# Binding the protein component of ribonuclease P

How does a small protein grip a surface that is both nonpolar and positively charged? The site considered here, on the ribonuclease P protein component from Gammaproteobacteria, combines an exposed β-strand edge and hydrophobic side chains with a rim of arginines and lysines. Covering it displaces water from backbone groups and charges, which then need new partners.

The target sequence is: MSPKSGENAPCRFPKTARLGTAADFRRVFARPVRSTDDYFTVQALSGHAGRARLGLAIAKRHVRRAVDRNRLKRIAREVFRHEQMRLAGIDFVVSARAPAATAQRQILAESLRQHFERLHGRIDRTDPQARRGARTSQPR

The starting design, a 67-residue minibinder, is: QEEEEEEEYNSPAARRANAELAETVKDAMRYFYAKAKGDEDPSGLIDIEFYGDQDPRPFLAVLLANQ

This is the structural model for those sequences.
Amino acid sequence: MSPKSGENAPCRFPKTARLGTAADFRRVFARPVRSTDDYFTVQALSGHAGRARLGLAIAKRHVRRAVDRNRLKRIAREVFRHEQMRLAGIDFVVSARAPAATAQRQILAESLRQHFERLHGRIDRTDPQARRGARTSQPR
Amino acid sequence: QEEEEEEEYNSPAARRANAELAETVKDAMRYFYAKAKGDEDPSGLIDIEFYGDQDPRPFLAVLLANQ
Repeated sequence: MSPKSGENAPCRFPKTARLGTAADFRRVFARPVRSTDDYFTVQALSGHAGRARLGLAIAKRHVRRAVDRNRLKRIAREVFRHEQMRLAGIDFVVSARAPAATAQRQILAESLRQHFERLHGRIDRTDPQARRGARTSQPR
Repeated sequence: QEEEEEEEYNSPAARRANAELAETVKDAMRYFYAKAKGDEDPSGLIDIEFYGDQDPRPFLAVLLANQ
């Protein structure tokens, strides 16, 4: 009944293939999705069999002060940590827009949650097999 | 249902957001190029952070796939 990945017991020592494998090739042909509001643009790509992953790309041209960028990183990490389990199989990249630098924490957190939920729903509709556990069917 | 309504309606606001993202992608590519060359200030243009795996390639795949 253990996790199916076989090497999932220690998250620190993955045996998963790196980009440049057949799995990565299929991801390049997956259908990416994007969601934008005043604070963030969030991009997502599915097609792997692991836990959700998050990348942050916070350009100084949009958020000039390091204190503001660090605050956005903390908020994004916290929201993602709470959402990660239900977002499995999806890679996200969050990019900040200038209004995020001064918005309240609760507004930023809700914006991110909405983006994750919206993109998750679109991936389920667009590529349901990638969402339903990375395998098309268990009985097969 | 929402197949007839595109997520990215071609409004002026959507075009502005797409242009901002394109600039962020350029900054990210410069970051990774500088890091590959051993430059000491990869954060000079952009802060990049990963959560989950530490492999930058999935991050780059997502950024580039949406261009």

All structures here are computed, as is every verdict on whether binding rises, falls or holds steady; nothing is measured. Each variant carries replacements in the binder and is compared with the incumbent, the best design so far.

## Variant 1: p.Arg30Tyr, p.Asp53Ile and p.Arg57Val

The binder's Arg30 sits near the like charge of target Arg61, its Asp53 forms a salt bridge with target Arg53, and its Arg57 rests against target Leu19. The three replacements are predicted to be tolerated, and the incumbent stays. Ile53 still touches target Arg53, while Tyr30 and Val57 make no lasting contact. Relief of a repulsion may offset the lost salt bridge.

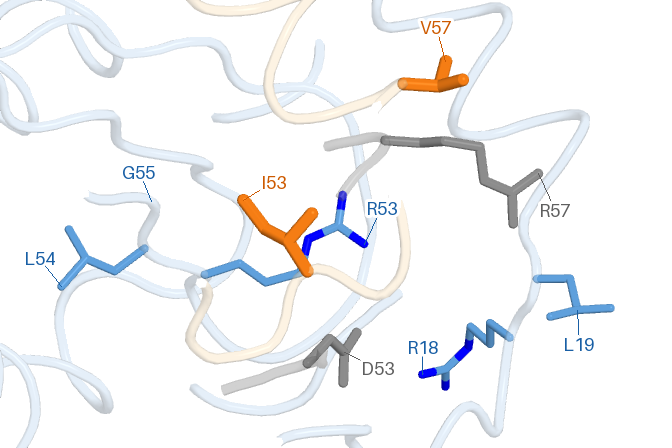
Replacements p.Asp53Ile and p.Arg57Val near target Leu19 and Arg53, with old side chains gray, new ones orange and target residues blue. Throughout, dashed lines are the polar contacts of just the one model drawn; the discussion ignores those that don't recur across predictions.

## Variant 2: p.Asp47Met, p.Ile48Val and p.Pro58Phe

On the binder's strand, Asp47 pairs its backbone with target Ile58 and its charge with target Arg69 and Lys73, while Ile48 grazes target Leu56 and Ala57. Binder Pro58 meets target Arg53. Predicted affinity is essentially unchanged. Met47 keeps the backbone bond and lies against target Ile58, Arg69, Asn70 and Lys73, so packing may substitute for charge pairing. Val48 and Phe58 add no new partners.

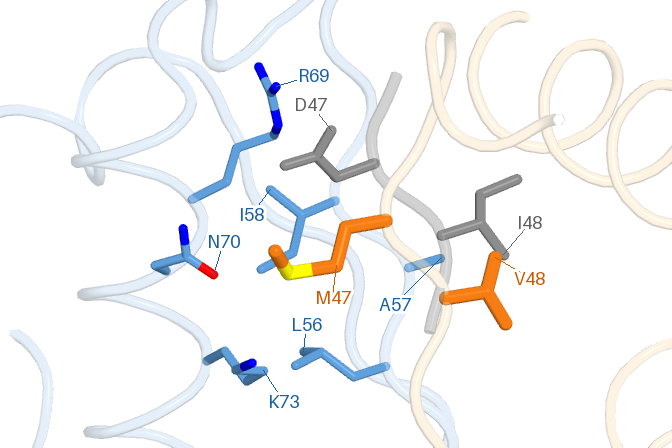
Replacements p.Asp47Met and p.Ile48Val beside target Leu56, Ile58, Arg69 and Lys73.

## Variant 3: p.Glu7Leu, p.Glu8Ala and p.Glu20Pro

Binder Glu7 has no steady partner, Glu8 forms a salt bridge with target Arg34, and Glu20, in the first helix, touches target His62 and pairs with target Arg97. This variant is a far poorer predicted binder. Both salt bridges disappear and the binder shifts on the target. Proline, lacking an amide hydrogen, may also strain the helix, though these effects cannot be separated.

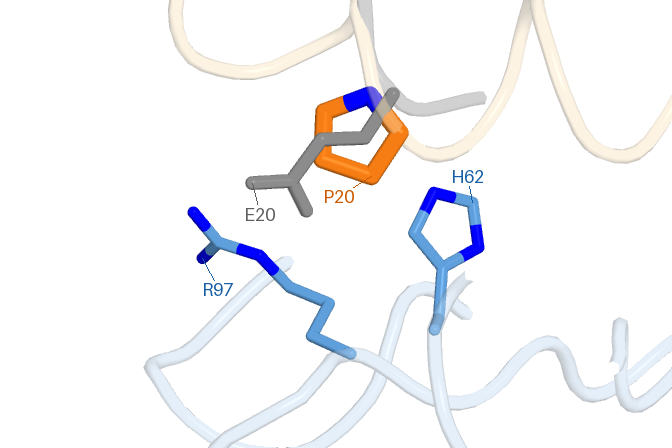
Replacement p.Glu20Pro with target His62 and Arg97.

## Variant 4: p.Leu45Gln, p.Asp55Ser and p.Arg57Ser

Binder Leu45 makes a backbone hydrogen bond with target Lys60, while Asp55 brushes target Leu19 and Arg57 packs against it. Predicted affinity holds about level, leaving the incumbent in place. Gln45 preserves the bond, which needs no particular side chain. The serines hardly reach the target, suggesting that the Leu19 contacts contribute little.

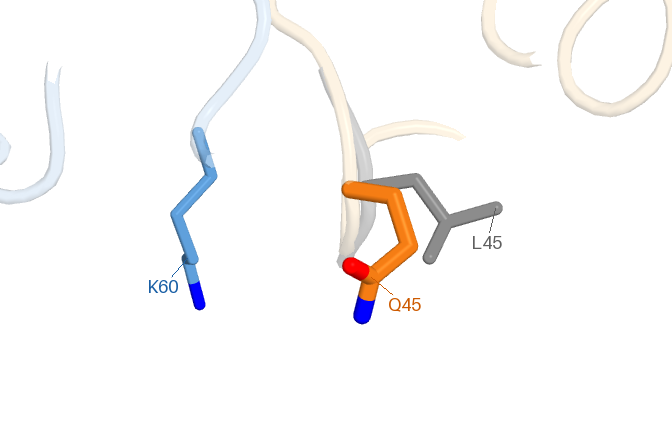
Replacement p.Leu45Gln beside target Lys60.

## Variant 5: p.Glu3Gly, p.Glu4Arg and p.Glu7Ile

These three glutamates lie in the binder's acidic N-terminal tail, and none holds a steady target contact. The replacements are expected to enhance affinity, and this variant becomes the incumbent.

The tail now lies along the target. Gly3 and Ile7 form backbone hydrogen bonds with target Asp38 and Thr36, respectively, and Arg4 packs against target Tyr39, Ile107, Glu110 and Ser111. Binder Glu2 and Glu6 also engage, bonding to target Tyr39 and Ser35. This patch carries acidic residues of its own, so reducing the tail's negative charge plausibly lets it approach.

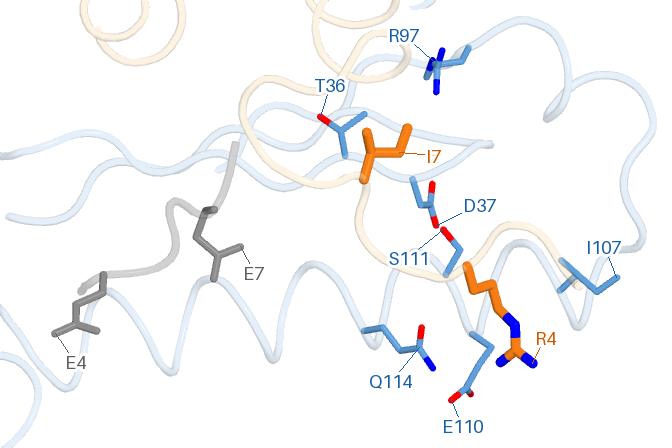
Replacements p.Glu4Arg and p.Glu7Ile near target Thr36, Asp37, Ile107 and Glu110, with the old binder laid onto the new pose.

## Variant 6: p.Glu20Tyr, p.Asp27Glu and p.Leu45Glu

Binder Glu20 and Asp27 form salt bridges with target Arg97 and Arg61, respectively, and Leu45 bonds through its backbone to target Lys60. The combination is predicted to destabilize the complex severely. No reliable pose emerges, so new contacts cannot be read. Removal of the Glu20 charge, shared with variant 3, is one possible cause.

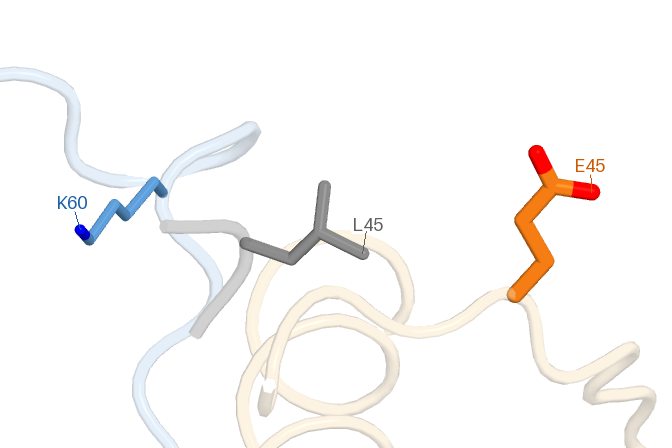
Replacement p.Leu45Glu near target Lys60, with the variant laid onto the earlier design's pose.

## Variant 7: p.Gly3Glu, p.Ile7Glu and p.Asp55Ser

Binder Gly3 and Ile7 hold the tail against target Thr36, Asp37 and Asp38, whereas Asp55 has no regular partner. Predicted affinity decreases. Neither restored glutamate keeps a contact, and binder Arg4 loses target Ile107 and Glu110. Since Ser55 was tolerated in variant 4, repulsion between the tail and the target's aspartates is the likelier explanation.

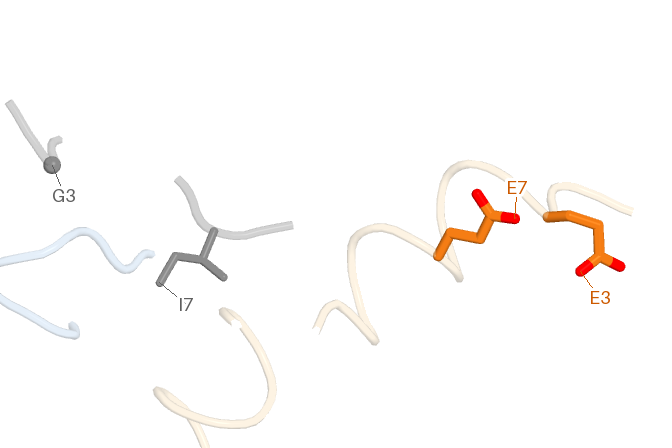
Replacements p.Ile7Glu and p.Gly3Glu, with the old binder laid onto the new pose and no target residue near enough to draw.

## Variant 8: p.Glu2Phe, p.Glu6Gln and p.Asn18Gln

Binder Glu2 makes a backbone hydrogen bond to target Tyr39. Glu6 engages target Ser35, Arg118 and Arg122, and Asn18 bonds to target Arg34. These replacements are expected to reduce affinity. Phe2 and Gln6 lose their partners, Gln18 only skims Arg34, and the tail loosens. Glutamine cannot reproduce the Glu6 salt bridge with Arg122, which hints that some of the tail's negative charge is useful.

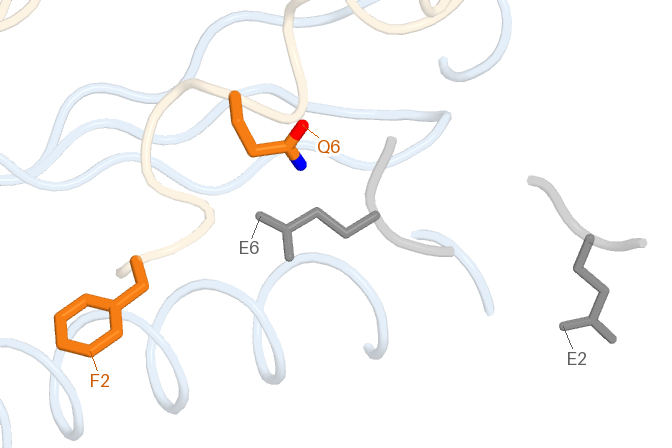
Replacements p.Glu6Gln and p.Glu2Phe, with the old binder laid onto the new pose and no target residue within drawing range.

## Variant 9: p.Glu23Asp

Glu23, in the binder's first helix, makes glancing contact with target Arg61. Shortening it is predicted to be neutral, so the incumbent stands. Asp23 packs against Arg61 with the same charge, and side-chain length seems to matter little here.

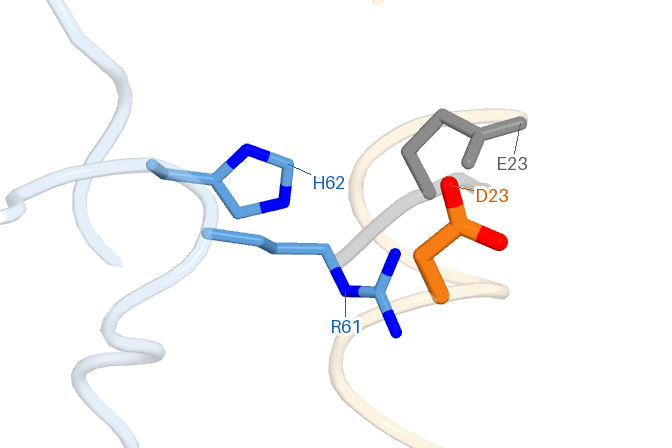
Replacement p.Glu23Asp near target Arg61 and His62.

## Variant 10: p.Arg4Trp, p.Ala17Tyr and p.Tyr51Trp

Binder Arg4 lies against target Tyr39, Ile107, Glu110 and Ser111, and Ala17 grazes target Thr36 and Arg97. Tyr51 pairs its backbone with target Leu54 and packs against that residue, Leu56 and Arg77. Predicted affinity decreases sharply.

The pose moves and several tail hydrogen bonds break. Trp4 touches only target Arg118, Tyr17 presses on Thr36 and Arg97, and Trp51 loses its backbone pairing. The larger rings may not fit, but no single one can be blamed.

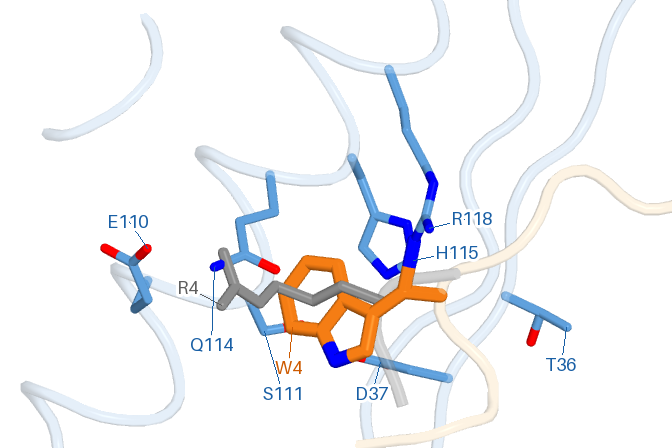
Replacement p.Arg4Trp near target Glu110, Gln114 and Arg118, with the old binder laid onto the new pose.

## Variant 11: p.Val62Ile

Val62, in the binder's second helix, sits against Gln43, Asp91 and Val93 on the target's sheet. The isoleucine variant is a better predicted binder and takes over as the incumbent. Ile62 retains those neighbors and also reaches target Pro32 and Leu45. The gain belongs to this lone replacement, whose extra carbon probably fills a nonpolar space more completely.

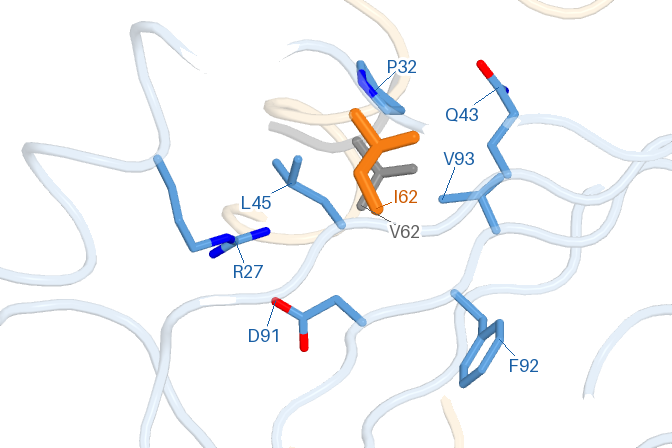
Replacement p.Val62Ile among target Pro32, Gln43, Leu45, Asp91 and Val93.

## Variant 12: p.Tyr51Ile

Binder Tyr51 pairs with target Leu54, packs against target Leu54, Leu56, Arg77 and Phe80, and hydrogen-bonds to the backbone of target Lys73. The replacement is predicted to be tolerated, without displacing the incumbent. Ile51 gives up Leu56 and the Lys73 bond but keeps the rest. Strand pairing and nonpolar packing apparently suffice, without the ring or its hydroxyl.

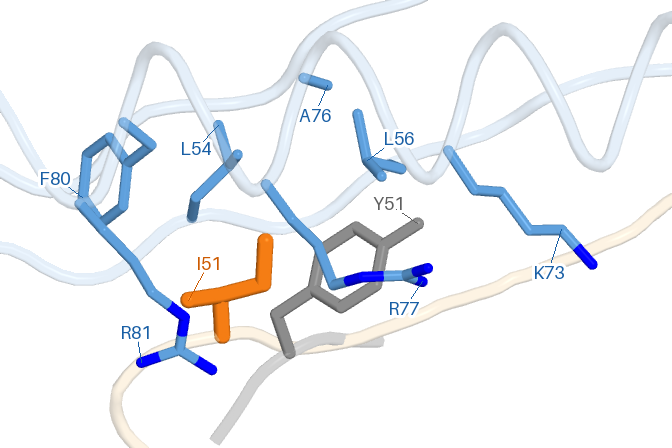
Replacement p.Tyr51Ile among target Leu54, Leu56, Lys73, Arg77 and Phe80.

## Variant 13: p.Gly44Glu, p.Leu45Tyr and p.Pro58Leu

Binder Gly44 and Leu45 both make backbone hydrogen bonds to target Lys60, and Pro58 touches target Arg53 and Asp91. Together the replacements are predicted to stabilize the complex, giving a new incumbent.

Glu44 only brushes Lys60, Tyr45 keeps its backbone bond, and Leu58 retains Asp91, so these contacts do not explain the gain. Elsewhere, binder Gln54 settles against target Arg53 and Leu54, and binder Arg30 moves clear of target Arg61. The benefit may therefore be indirect.

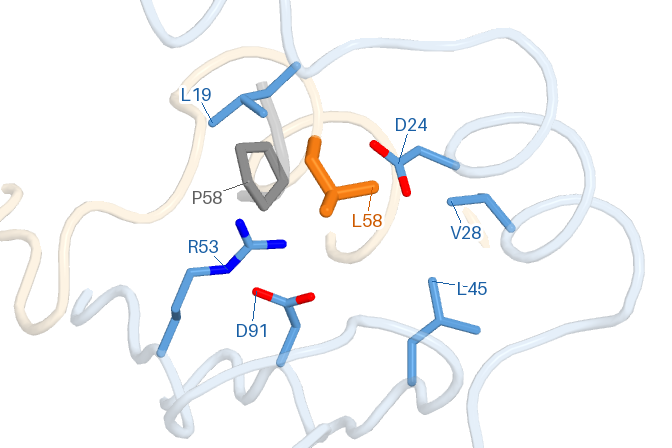
Replacement p.Pro58Leu near target Leu45, Arg53 and Asp91.

## Variant 14: p.Gln54Met

Binder Gln54 packs against target Arg53 and Leu54 and hydrogen-bonds to target Asp91 and the backbone of Gly55 and Phe92. Predicted affinity barely changes, and glutamine is retained. Met54 lacks those bonds but packs against Arg53, Leu54 and Asp91, suggesting that a similarly sized nonpolar group can compensate.

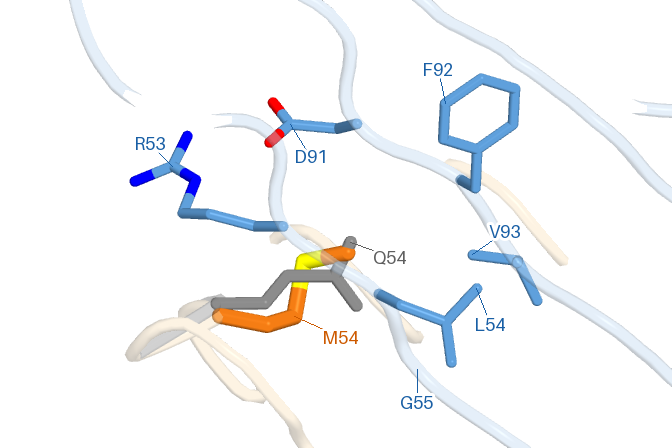
Replacement p.Gln54Met beside target Arg53, Leu54, Gly55, Asp91 and Phe92.

## Variant 15: p.Glu2Thr, p.Ile46His and p.Arg57Lys

Binder Glu2 makes a backbone bond to target Tyr39, Ile46 rests on target Ala59, and Arg57 now bonds to the backbone of target Ala17. This set is predicted to be highly damaging. Thr2 keeps its bond, His46 contacts target Ala57, Ile58 and Ala59, and Lys57 loses Ala17.

The contacts hardly account for so large a drop. Earlier designs tolerated losing Arg57, so a polar ring on the nonpolar strand face is a reasonable, unproven suspect.

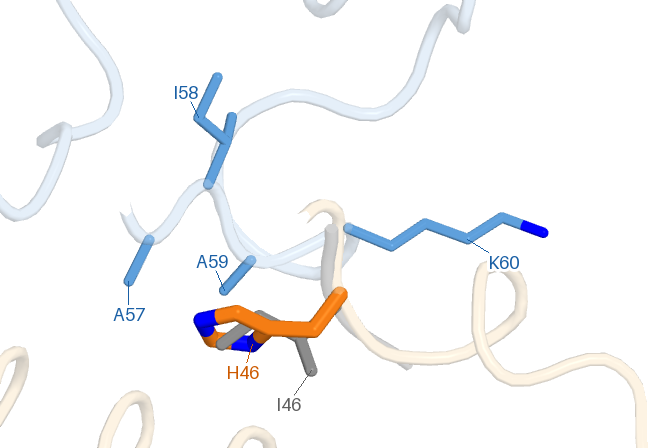
Replacement p.Ile46His against target Ala57, Ile58 and Ala59.

## Variant 16: p.Glu6Lys, p.Glu20Arg and p.Phe50Leu

Binder Glu6 forms salt bridges with target Arg118 and Arg122, Glu20 forms one with target Arg97, and Phe50 covers target Gly55. The result is a much poorer predicted binder. Lys6 finds no partner, other tail contacts break, Arg20 sits near the like charge of Arg97, and Leu50 makes only light contact. Reversing two charges that faced arginines probably explains most of the loss.

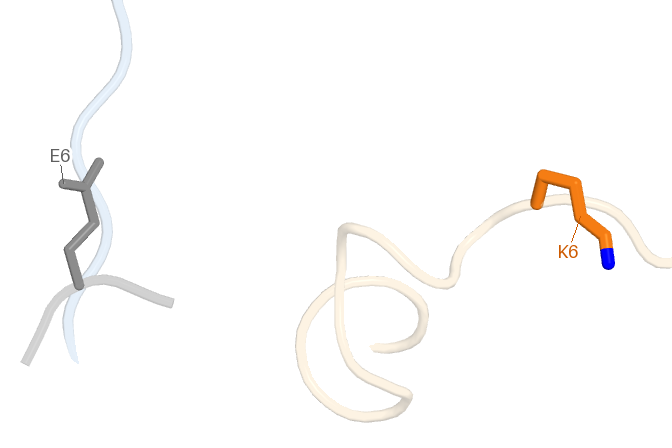
Replacement p.Glu6Lys, with the old binder laid onto the new pose and no target residue close enough to appear.

## Variant 17: p.Glu5Arg, p.Phe50Gln and p.Gln54Asp

Binder Glu5 skims target Thr36 and Asp37, Phe50 lies over target Gly55, and Gln54 occupies the space by target Arg53, Leu54 and Asp91. The changes are expected to reduce affinity. Arg5 and Gln50 touch the target only lightly, and Asp54 disengages. Aspartate is shorter than glutamine or methionine and may be repelled by Asp91, although the other replacements could contribute.

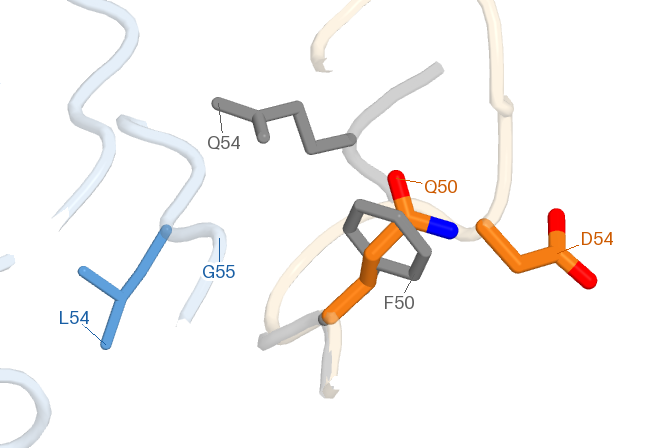
Replacements p.Gln54Asp and p.Phe50Gln near target Leu54 and Gly55, with the old binder laid onto the new pose.

## Variant 18: p.Pro56Ser

Pro56, in the binder's second helix, has no persistent target contact. Serine is predicted to leave affinity much as it is, and the incumbent remains. Ser56 also finds no partner, consistent with a position outside the interface.

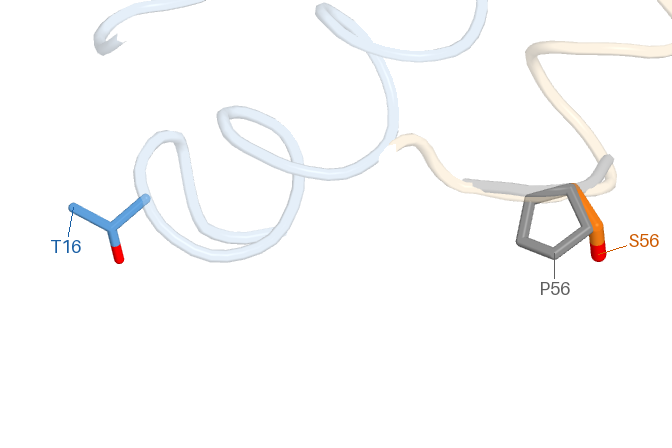
Replacement p.Pro56Ser near target Thr16.

## Variant 19: p.Glu5Ala, p.Ile7Phe and p.Phe50Leu

Binder Glu5 brushes target Thr36 and Asp37, Ile7 packs against both and pairs with the Thr36 backbone, and Phe50 covers target Gly55. The trio is predicted to be tolerated and is not carried forward. Ala5 and Leu50 make light contacts, while Phe7 keeps the pairing and extends to target Asp38 and Arg97. Binder Gln54 loses its hydrogen bonds, so gains and losses may cancel.

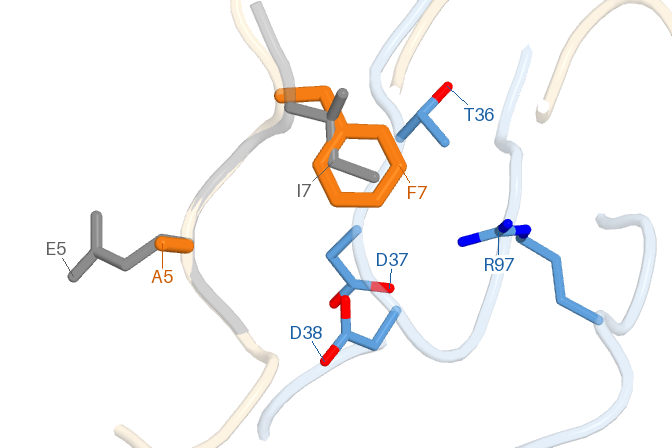
Replacements p.Ile7Phe and p.Glu5Ala beside target Thr36, Asp37, Asp38 and Arg97.

## The overall best design

Variant 13 is the best design, combining p.Glu3Gly, p.Glu4Arg, p.Glu7Ile, p.Gly44Glu, p.Leu45Tyr, p.Pro58Leu and p.Val62Ile. It is a far better predicted binder than the start, and its interface is modelled with confidence.

Its sequence is: QEGREEIEYNSPAARRANAELAETVKDAMRYFYAKAKGDEDPSEYIDIEFYGDQDPRLFLAILLANQ

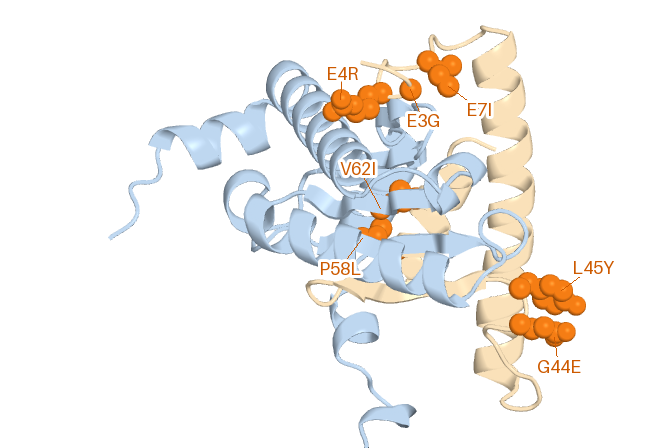
The final complex, with the target pale blue, the binder pale orange and side chains that differ from the start as orange spheres.

## What this target wants from a binder

The predictions favor an extended segment whose backbone, at binder positions 45, 47, 49 and 51, pairs with target Lys60, Ile58, Leu56 and Leu54. Side chains can vary while that pairing survives: aspartate or methionine serves at 47, and tyrosine or isoleucine at 51. Alongside it, binder Ile46 and the second helix's Phe59, Ile62 and Leu63 supply nonpolar packing, with isoleucine preferred to valine at 62. Binder position 54 accepts glutamine or methionine.

The predictions also favor charge matched to the local surface. In the binder's tail, Gly3, Arg4 and a hydrophobic residue at 7 suit the patch around target Thr36 to Tyr39. Binder Glu6 and Glu20 face target arginines, and every variant replacing either fares worse in the models, though always with other changes.

Combinations that restore glutamate at binder positions 3 and 7, put positive charge at 6 and 20, or place proline at 20 are disfavored. The same holds for bulky rings at 4, 17 and 51 together, and for the sets containing His46 or Asp54, although no variant isolates these replacements.